Nanobody variants against a DUF4183 domain-containing protein

A phenylalanine on a β-strand, with threonines and asparagines nearby, marked the site examined on the target, a DUF4183 domain-containing protein from Bacillales. The binder was a 119-residue nanobody. All structures and effects on binding were computed, and are presumably fair estimates rather than measurements.

Target sequence: MGKHKKPQKIMRVYDCHTNRRRFVCKSFNEITIIAPPVVNVIPTVKRYFYIPEANLNLASGTTIFSNLFTDDDGNQVTNFMSFNPNGYANLYINGVIQEGGLYTVNTQSLTIAPVNSTISAQTPIIVELLTFSTTLS

Starting nanobody: EVQLVESGGGLVQPGRSLTLSCAASGFTFSDYAMGWYRQAPGKQRELVAAIYGGLTTYADSVKGRFTISRDNAKNSIYLQMNSLRPEDTALYYCARSNRAGGLLGNQYWGQGTQVTVSS

Predicted starting complex, target first:
Amino acid sequence: MGKHKKPQKIMRVYDCHTNRRRFVCKSFNEITIIAPPVVNVIPTVKRYFYIPEANLNLASGTTIFSNLFTDDDGNQVTNFMSFNPNGYANLYINGVIQEGGLYTVNTQSLTIAPVNSTISAQTPIIVELLTFSTTLS
Amino acid sequence: EVQLVESGGGLVQPGRSLTLSCAASGFTFSDYAMGWYRQAPGKQRELVAAIYGGLTTYADSVKGRFTISRDNAKNSIYLQMNSLRPEDTALYYCARSNRAGGLLGNQYWGQGTQVTVSS
């Protein structure tokens, strides 16, 4: 039975008037004001790393399945973290963040749209996924 | 020698379904990522769906309507296309990754099979 302390704001509304040289109150109403709950936003961030062994021509785009990536601990990834609908994905190629229209990420793959460019072998490709959750206190 | 032979294209009405097949030969089939691409007249070839082992991915425009599948015993991949729309009209290509593994890039291509969605 988890009970947060209730808001302590009690506002008293008095029906008061001056009667000659005295302040006279006839009645009051007590109104309890309950403060809204506090919403906490908690981010979860995951980073995934892939280093291609050969040049990667992007003229027809590319799809890189998640099992080619490693996480921050160096472990092979089975699936990327889910981040929809309350998150987003960043793509870094050689440390440079890419425009969001260039790529799509889901739990199973990174897909880069066609572009007249080549990623050189040994260029780090990093997928950073962010998602947000809320708690009430 | 790598060969990819697409089949199953044709003329269909909007809202109908069609299944594409790609028969592959000349390589160890299960080792490679494969996919379906399409190219409408005057447009760039774009990814429709890709598969590697049990992992799949889809273009946003076809999610929920198209399903890629793989039969290693038949050296074939398939594309089940449901709820077809006129904008799905294109030449559909089977593709294999250049290298073994889960990277679909620098692809080998089939000859393509035409899908036309029209009333």

Residues are numbered sequentially along each chain, not by an antibody scheme. In the starting model, the binder's CDR2 lay against target Phe65, while its CDR3 ran along the strand from target Thr62 to Phe65. Each step mutated the running best, initially this design.

Step 1 combined G102S and L103Y in CDR3. Binder Gly102 had shared a backbone hydrogen bond with target Phe65, and binder Leu103 had rested against target Leu56 and Ile64. With these mutations, predicted binding weakened greatly, and the nanobody could not be placed reliably. Either larger side chain may have crowded the loop off the strand.

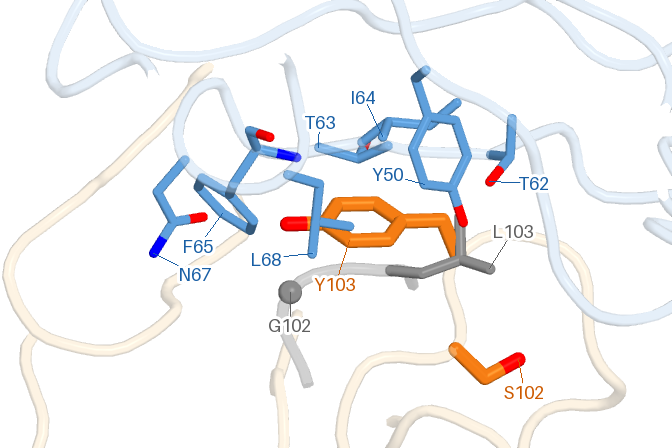
G102S and L103Y overlaid on the earlier pose near target Ile64 and Phe65, with old side chains gray, new ones orange and target residues blue. Dashes in these pictures mark polar contacts in a single prediction; some don't hold up in repeat predictions, and the text doesn't count them.

Step 2 made L55I in CDR2, where the leucine had contacted target Phe65, Asn67 and Gln108. Modelled with the target, the variant was seemingly a much weaker binder, with no dependable orientation. Isoleucine matches leucine in size but branches closer to the backbone, which suggested that shape mattered here beyond hydrophobicity.

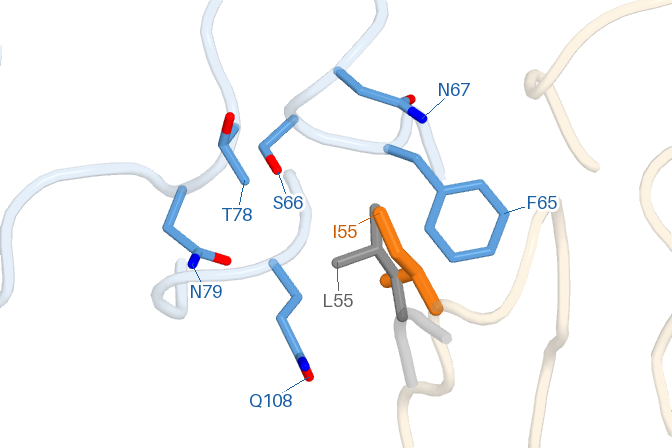
L55I beside target Phe65, Asn67 and Gln108.

Step 3 paired L55F, at the same CDR2 contact, with L104R in CDR3, where the leucine's backbone had hydrogen-bonded to target Thr62 and Thr63. Computed binding deteriorated sharply versus the running best, and no clear interface emerged. The ring may have been too bulky, or the arginine's charge poorly accommodated beside an uncharged stretch of strand.

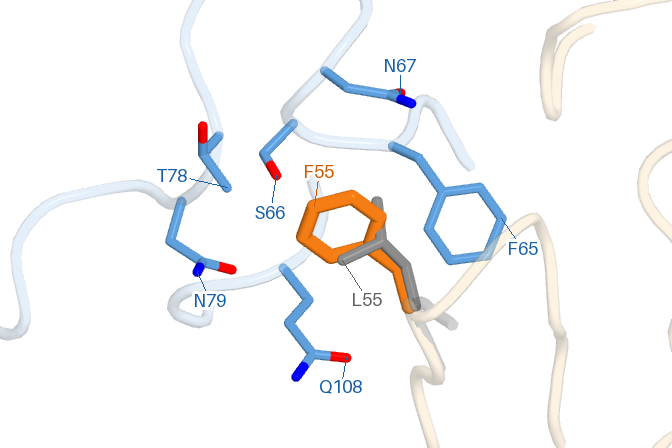
L55F overlaid on the earlier pose near target Phe65, Asn67 and Gln108.

Step 4 introduced A33Y in CDR1 and G102Y in CDR3. The alanine had grazed target Phe65, and the glycine had bonded to its backbone. For this variant, predicted affinity fell far below that of the running best. Its placement was uncertain, possibly because two large rings could not fit where very small residues had been.

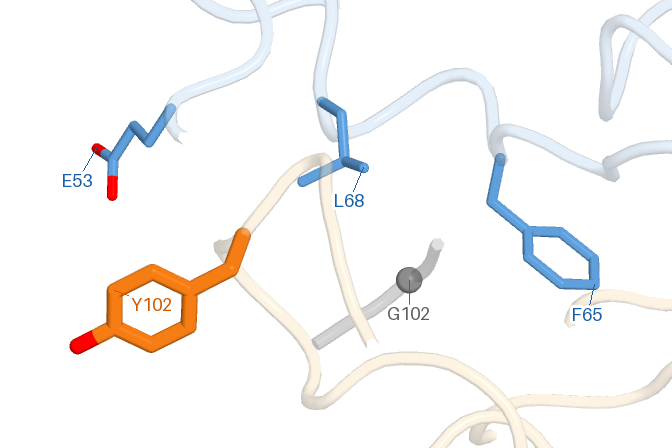
G102Y overlaid on the earlier pose near target Glu53, Phe65 and Leu68.

Step 5 made N106Y in CDR3. The binder's asparagine had hydrogen-bonded to the backbone of target Asn55 and Asn57 and leaned against the latter. With N106Y, modelled binding weakened severely, leaving no trustworthy contacts. Tyrosine probably could not reproduce the short amide's bonds to this target loop.

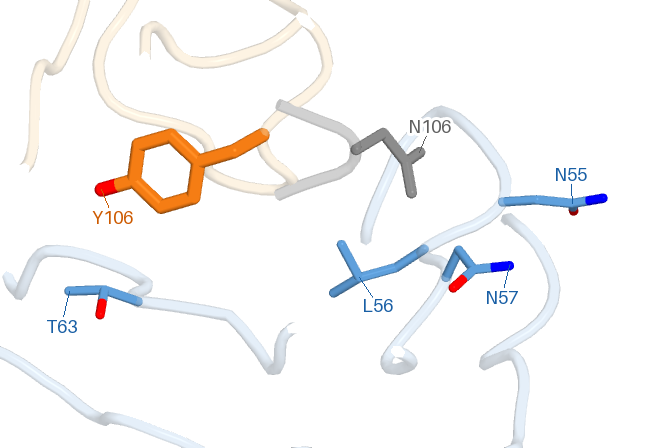
N106Y overlaid on the earlier pose near target Asn55, Leu56 and Asn57.

Step 6 tested G102Y alone, at the backbone link to target Phe65. In the modelled complex, this variant appeared to be a far weaker binder and had no well-defined position. The tyrosine was thus sufficient for a large loss without A33Y. Close backbone pairing may have required glycine's small size or its conformational freedom.

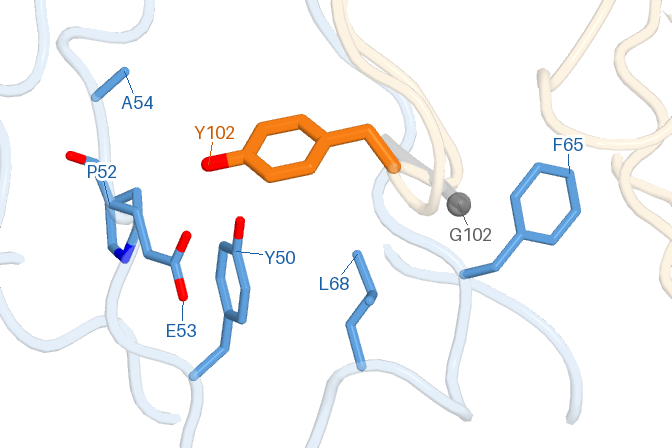
G102Y overlaid on the earlier pose near target Tyr50, Glu53, Phe65 and Leu68.

Step 7 combined A50I and Y52I in CDR2. Both original residues had pressed against target Phe65, and the tyrosine had also reached target Asn67. Predicted binding deteriorated greatly versus the running best, and the arrangement of the complex was unresolved. Adding bulk at one position while removing a ring at the other plausibly spoiled the fit around the phenylalanine.

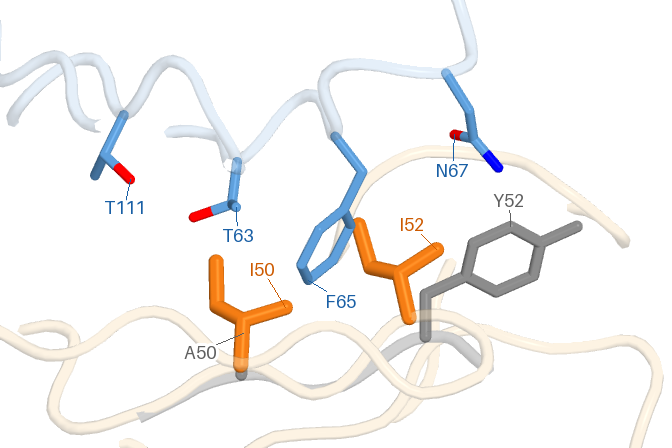
A50I and Y52I overlaid on the earlier pose near target Thr63, Phe65 and Asn67.

Step 8 made A50L, changing only the alanine that met target Phe65 from CDR2. For this variant, expected affinity fell steeply, and no reliable binding geometry was found. Leucine ordinarily suits an aromatic neighbour, so the likely problem was lack of room, a reading also consistent with the preceding isoleucine variant.

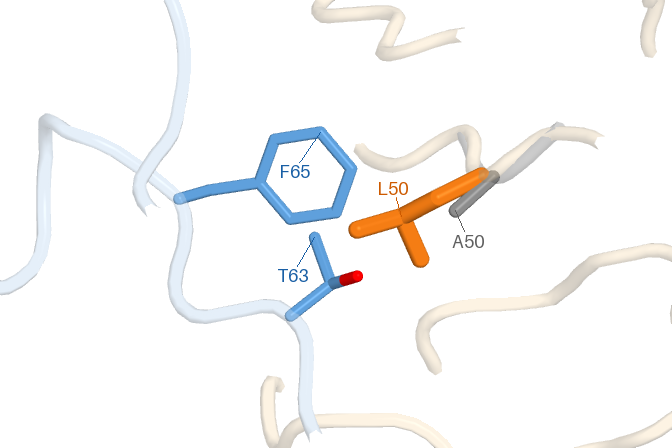
A50L overlaid on the earlier pose near target Thr63 and Phe65.

Step 9 paired T57A in CDR2 with G105I in CDR3. The threonine had touched target Phe65 and Ser109 and hydrogen-bonded to target Asn106 and Ser109, whereas the glycine had only brushed target Leu56, Gly61 and Thr62. With both mutations, predicted binding improved, and the variant became the running best. Binder Ile105 now sat against target Leu56 and Thr62, while binder Ala57 kept only faint contacts.

Elsewhere, binder Thr56 gained a hydrogen bond to target Gln108. In the binder's CDR3, Arg99 lost its salt bridge to target Glu53, Leu103 its contact with target Leu56, and Asn106 its bond to the backbone of target Asn55. The new hydrophobic packing may have outweighed these losses, although neither mutation was tested alone.

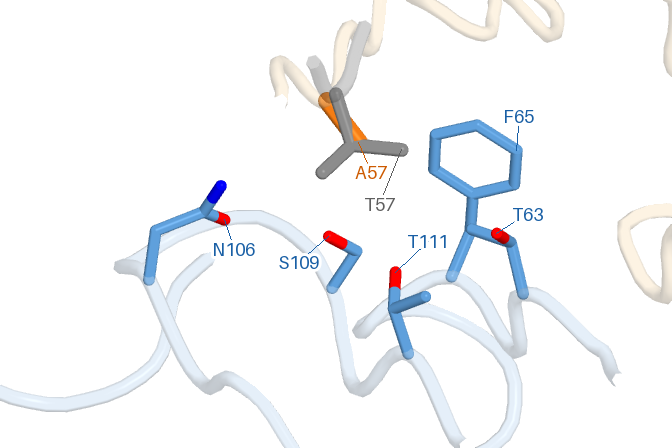
T57A beside target Thr63, Phe65, Asn106 and Ser109.

Step 10 added A33E and G102S to this design, replacing the CDR1 alanine that skimmed target Phe65 and the CDR3 glycine bonded to its backbone. Modelled with the target, the variant was seemingly a much weaker binder, and its contacts could not be assigned. A charge buried near the aromatic ring could have been responsible, as could a side chain at binder position 102.

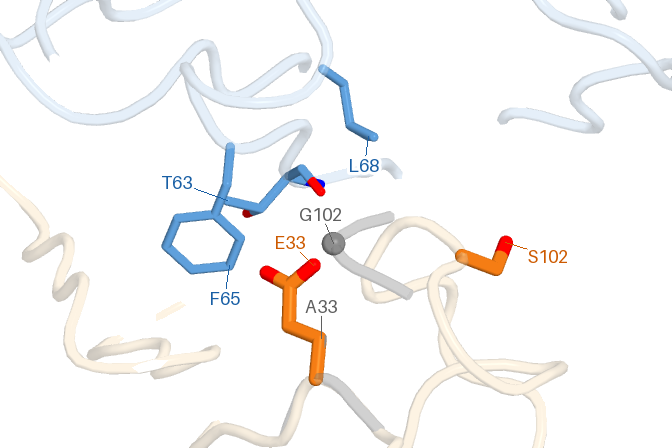
A33E and G102S overlaid on the earlier pose near target Thr63, Phe65 and Leu68.

Step 11 made Y52W in CDR2, where the tyrosine had lain against target Phe65. Computed binding deteriorated sharply versus the running best, with no convincing placement. An aromatic ring was apparently not enough, and the broader indole may not have fitted the tyrosine's space.

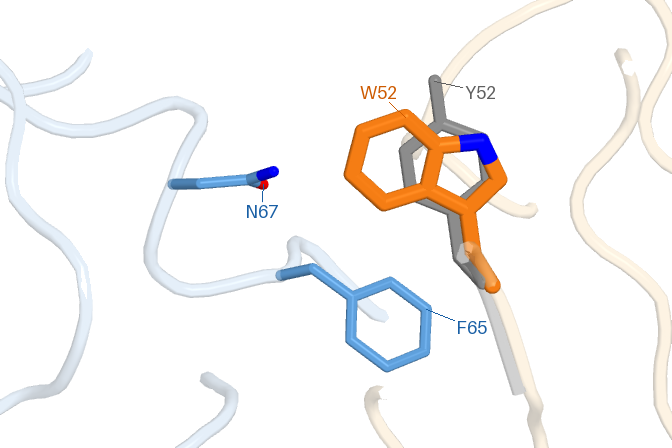
Y52W beside target Phe65 and Asn67.

Step 12 combined R99S and L104H in CDR3. The arginine had scarcely reached target Ala54, while the leucine had rested on target Thr63 and bonded through its backbone to target Thr62 and Thr63. For this variant, predicted affinity fell greatly, and the interface was ill defined. The more polar histidine may have packed less well than leucine, but an effect of losing the arginine could not be excluded.

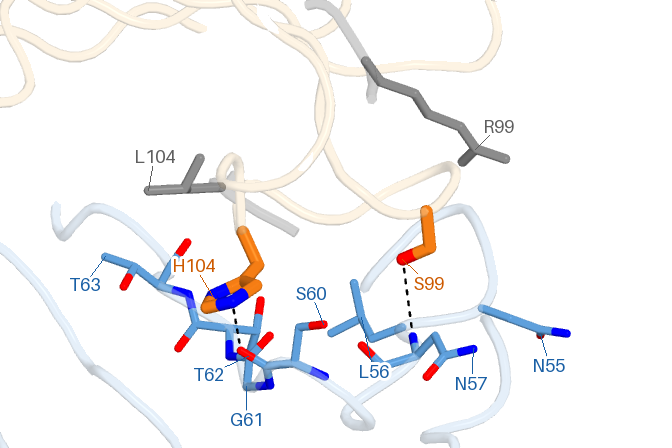
R99S and L104H near target Asn55, Leu56, Thr62 and Thr63.

Step 13 made Q107L in CDR3, where the glutamine had lightly touched target Ser60 and Gly61. With Q107L, predicted binding improved greatly, and the mutation was carried forward. The leucine itself made no persistent target contact, although binder Arg99 gained a hydrogen bond to the backbone of target Asn55. Direct contacts did not explain so large a gain, which may have reflected a change in the loop's preferred shape.

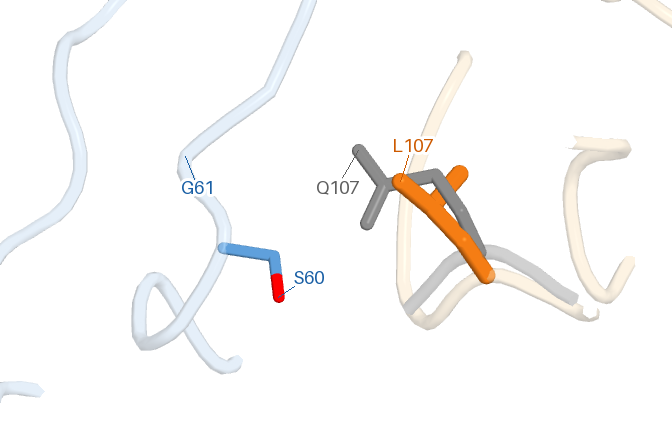
Q107L beside target Ser60 and Gly61.

Step 14 introduced G102T, at the CDR3 glycine still paired with the backbone of target Phe65. The modelled variant seemed a far weaker binder than the running best and could not be positioned with confidence. Threonine is much smaller than the tyrosine tried earlier, so even a modest side chain appeared to be too much here.

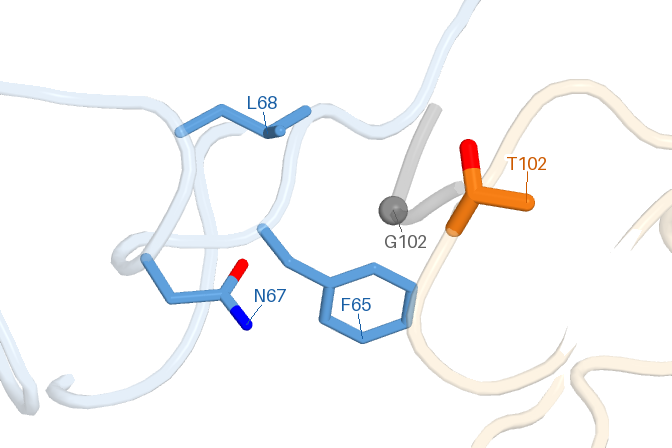
G102T beside target Phe65, Asn67 and Leu68.

Step 15 combined L104M and I105R in CDR3. The leucine had engaged target Thr62 and Thr63, and the isoleucine had nestled against target Leu56 and Thr62. Expected binding deteriorated severely versus the running best, and no credible complex emerged. Arginine probably suited the nonpolar contact poorly, though the more flexible methionine may also have contributed.

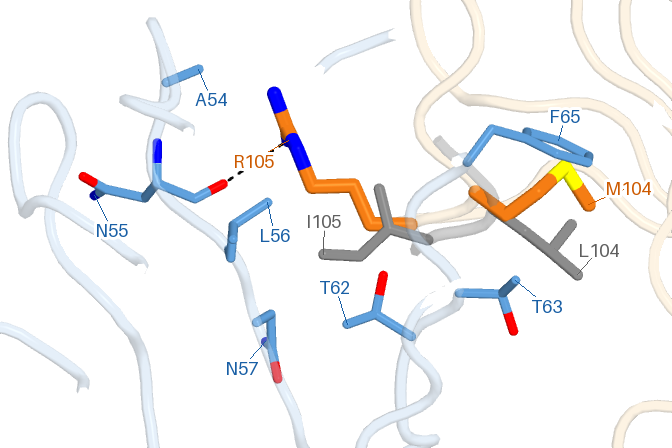
L104M and I105R near target Leu56, Thr62 and Thr63.

The best design overall came from step 13 and carried T57A, G105I and Q107L. It was predicted to bind far better than the start, with moderate confidence in its modelled interface.

Final nanobody: EVQLVESGGGLVQPGRSLTLSCAASGFTFSDYAMGWYRQAPGKQRELVAAIYGGLTAYADSVKGRFTISRDNAKNSIYLQMNSLRPEDTALYYCARSNRAGGLLINLYWGQGTQVTVSS

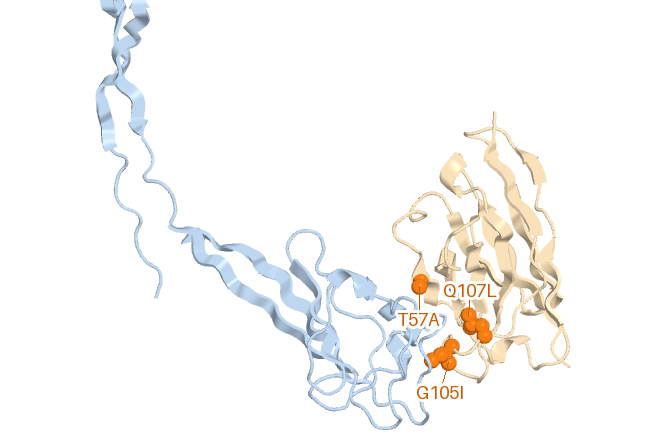
The whole final complex, with the target pale blue, the binder pale orange, and the side chains from T57A, G105I and Q107L as orange spheres.

Overall, the predictions favored a binder that fitted closely around target Phe65, using a small Ala50, an aromatic Tyr52 and an aliphatic Leu55, with binder Thr56 hydrogen-bonding to target Gln108 and framework Leu47 against target Thr111. They also favored a CDR3 paired with the target strand through the backbones of Gly102 and Leu104, with hydrophobic side chains alongside: Leu103 on target Ile64, Leu104 on target Thr63, and Ile105 on target Leu56 and Thr62. Leucine was preferred to glutamine at binder position 107, and the hydrogen bonds of binder Thr57 were dispensable, at least when Ile105 was present. In the binder, the predictions argued against replacing Gly102, enlarging Ala50 or Tyr52, reshaping Leu55 or putting tyrosine in place of Asn106. Less certainly, because only paired mutations tested them, they also disfavored charges at binder positions 33, 104 and 105.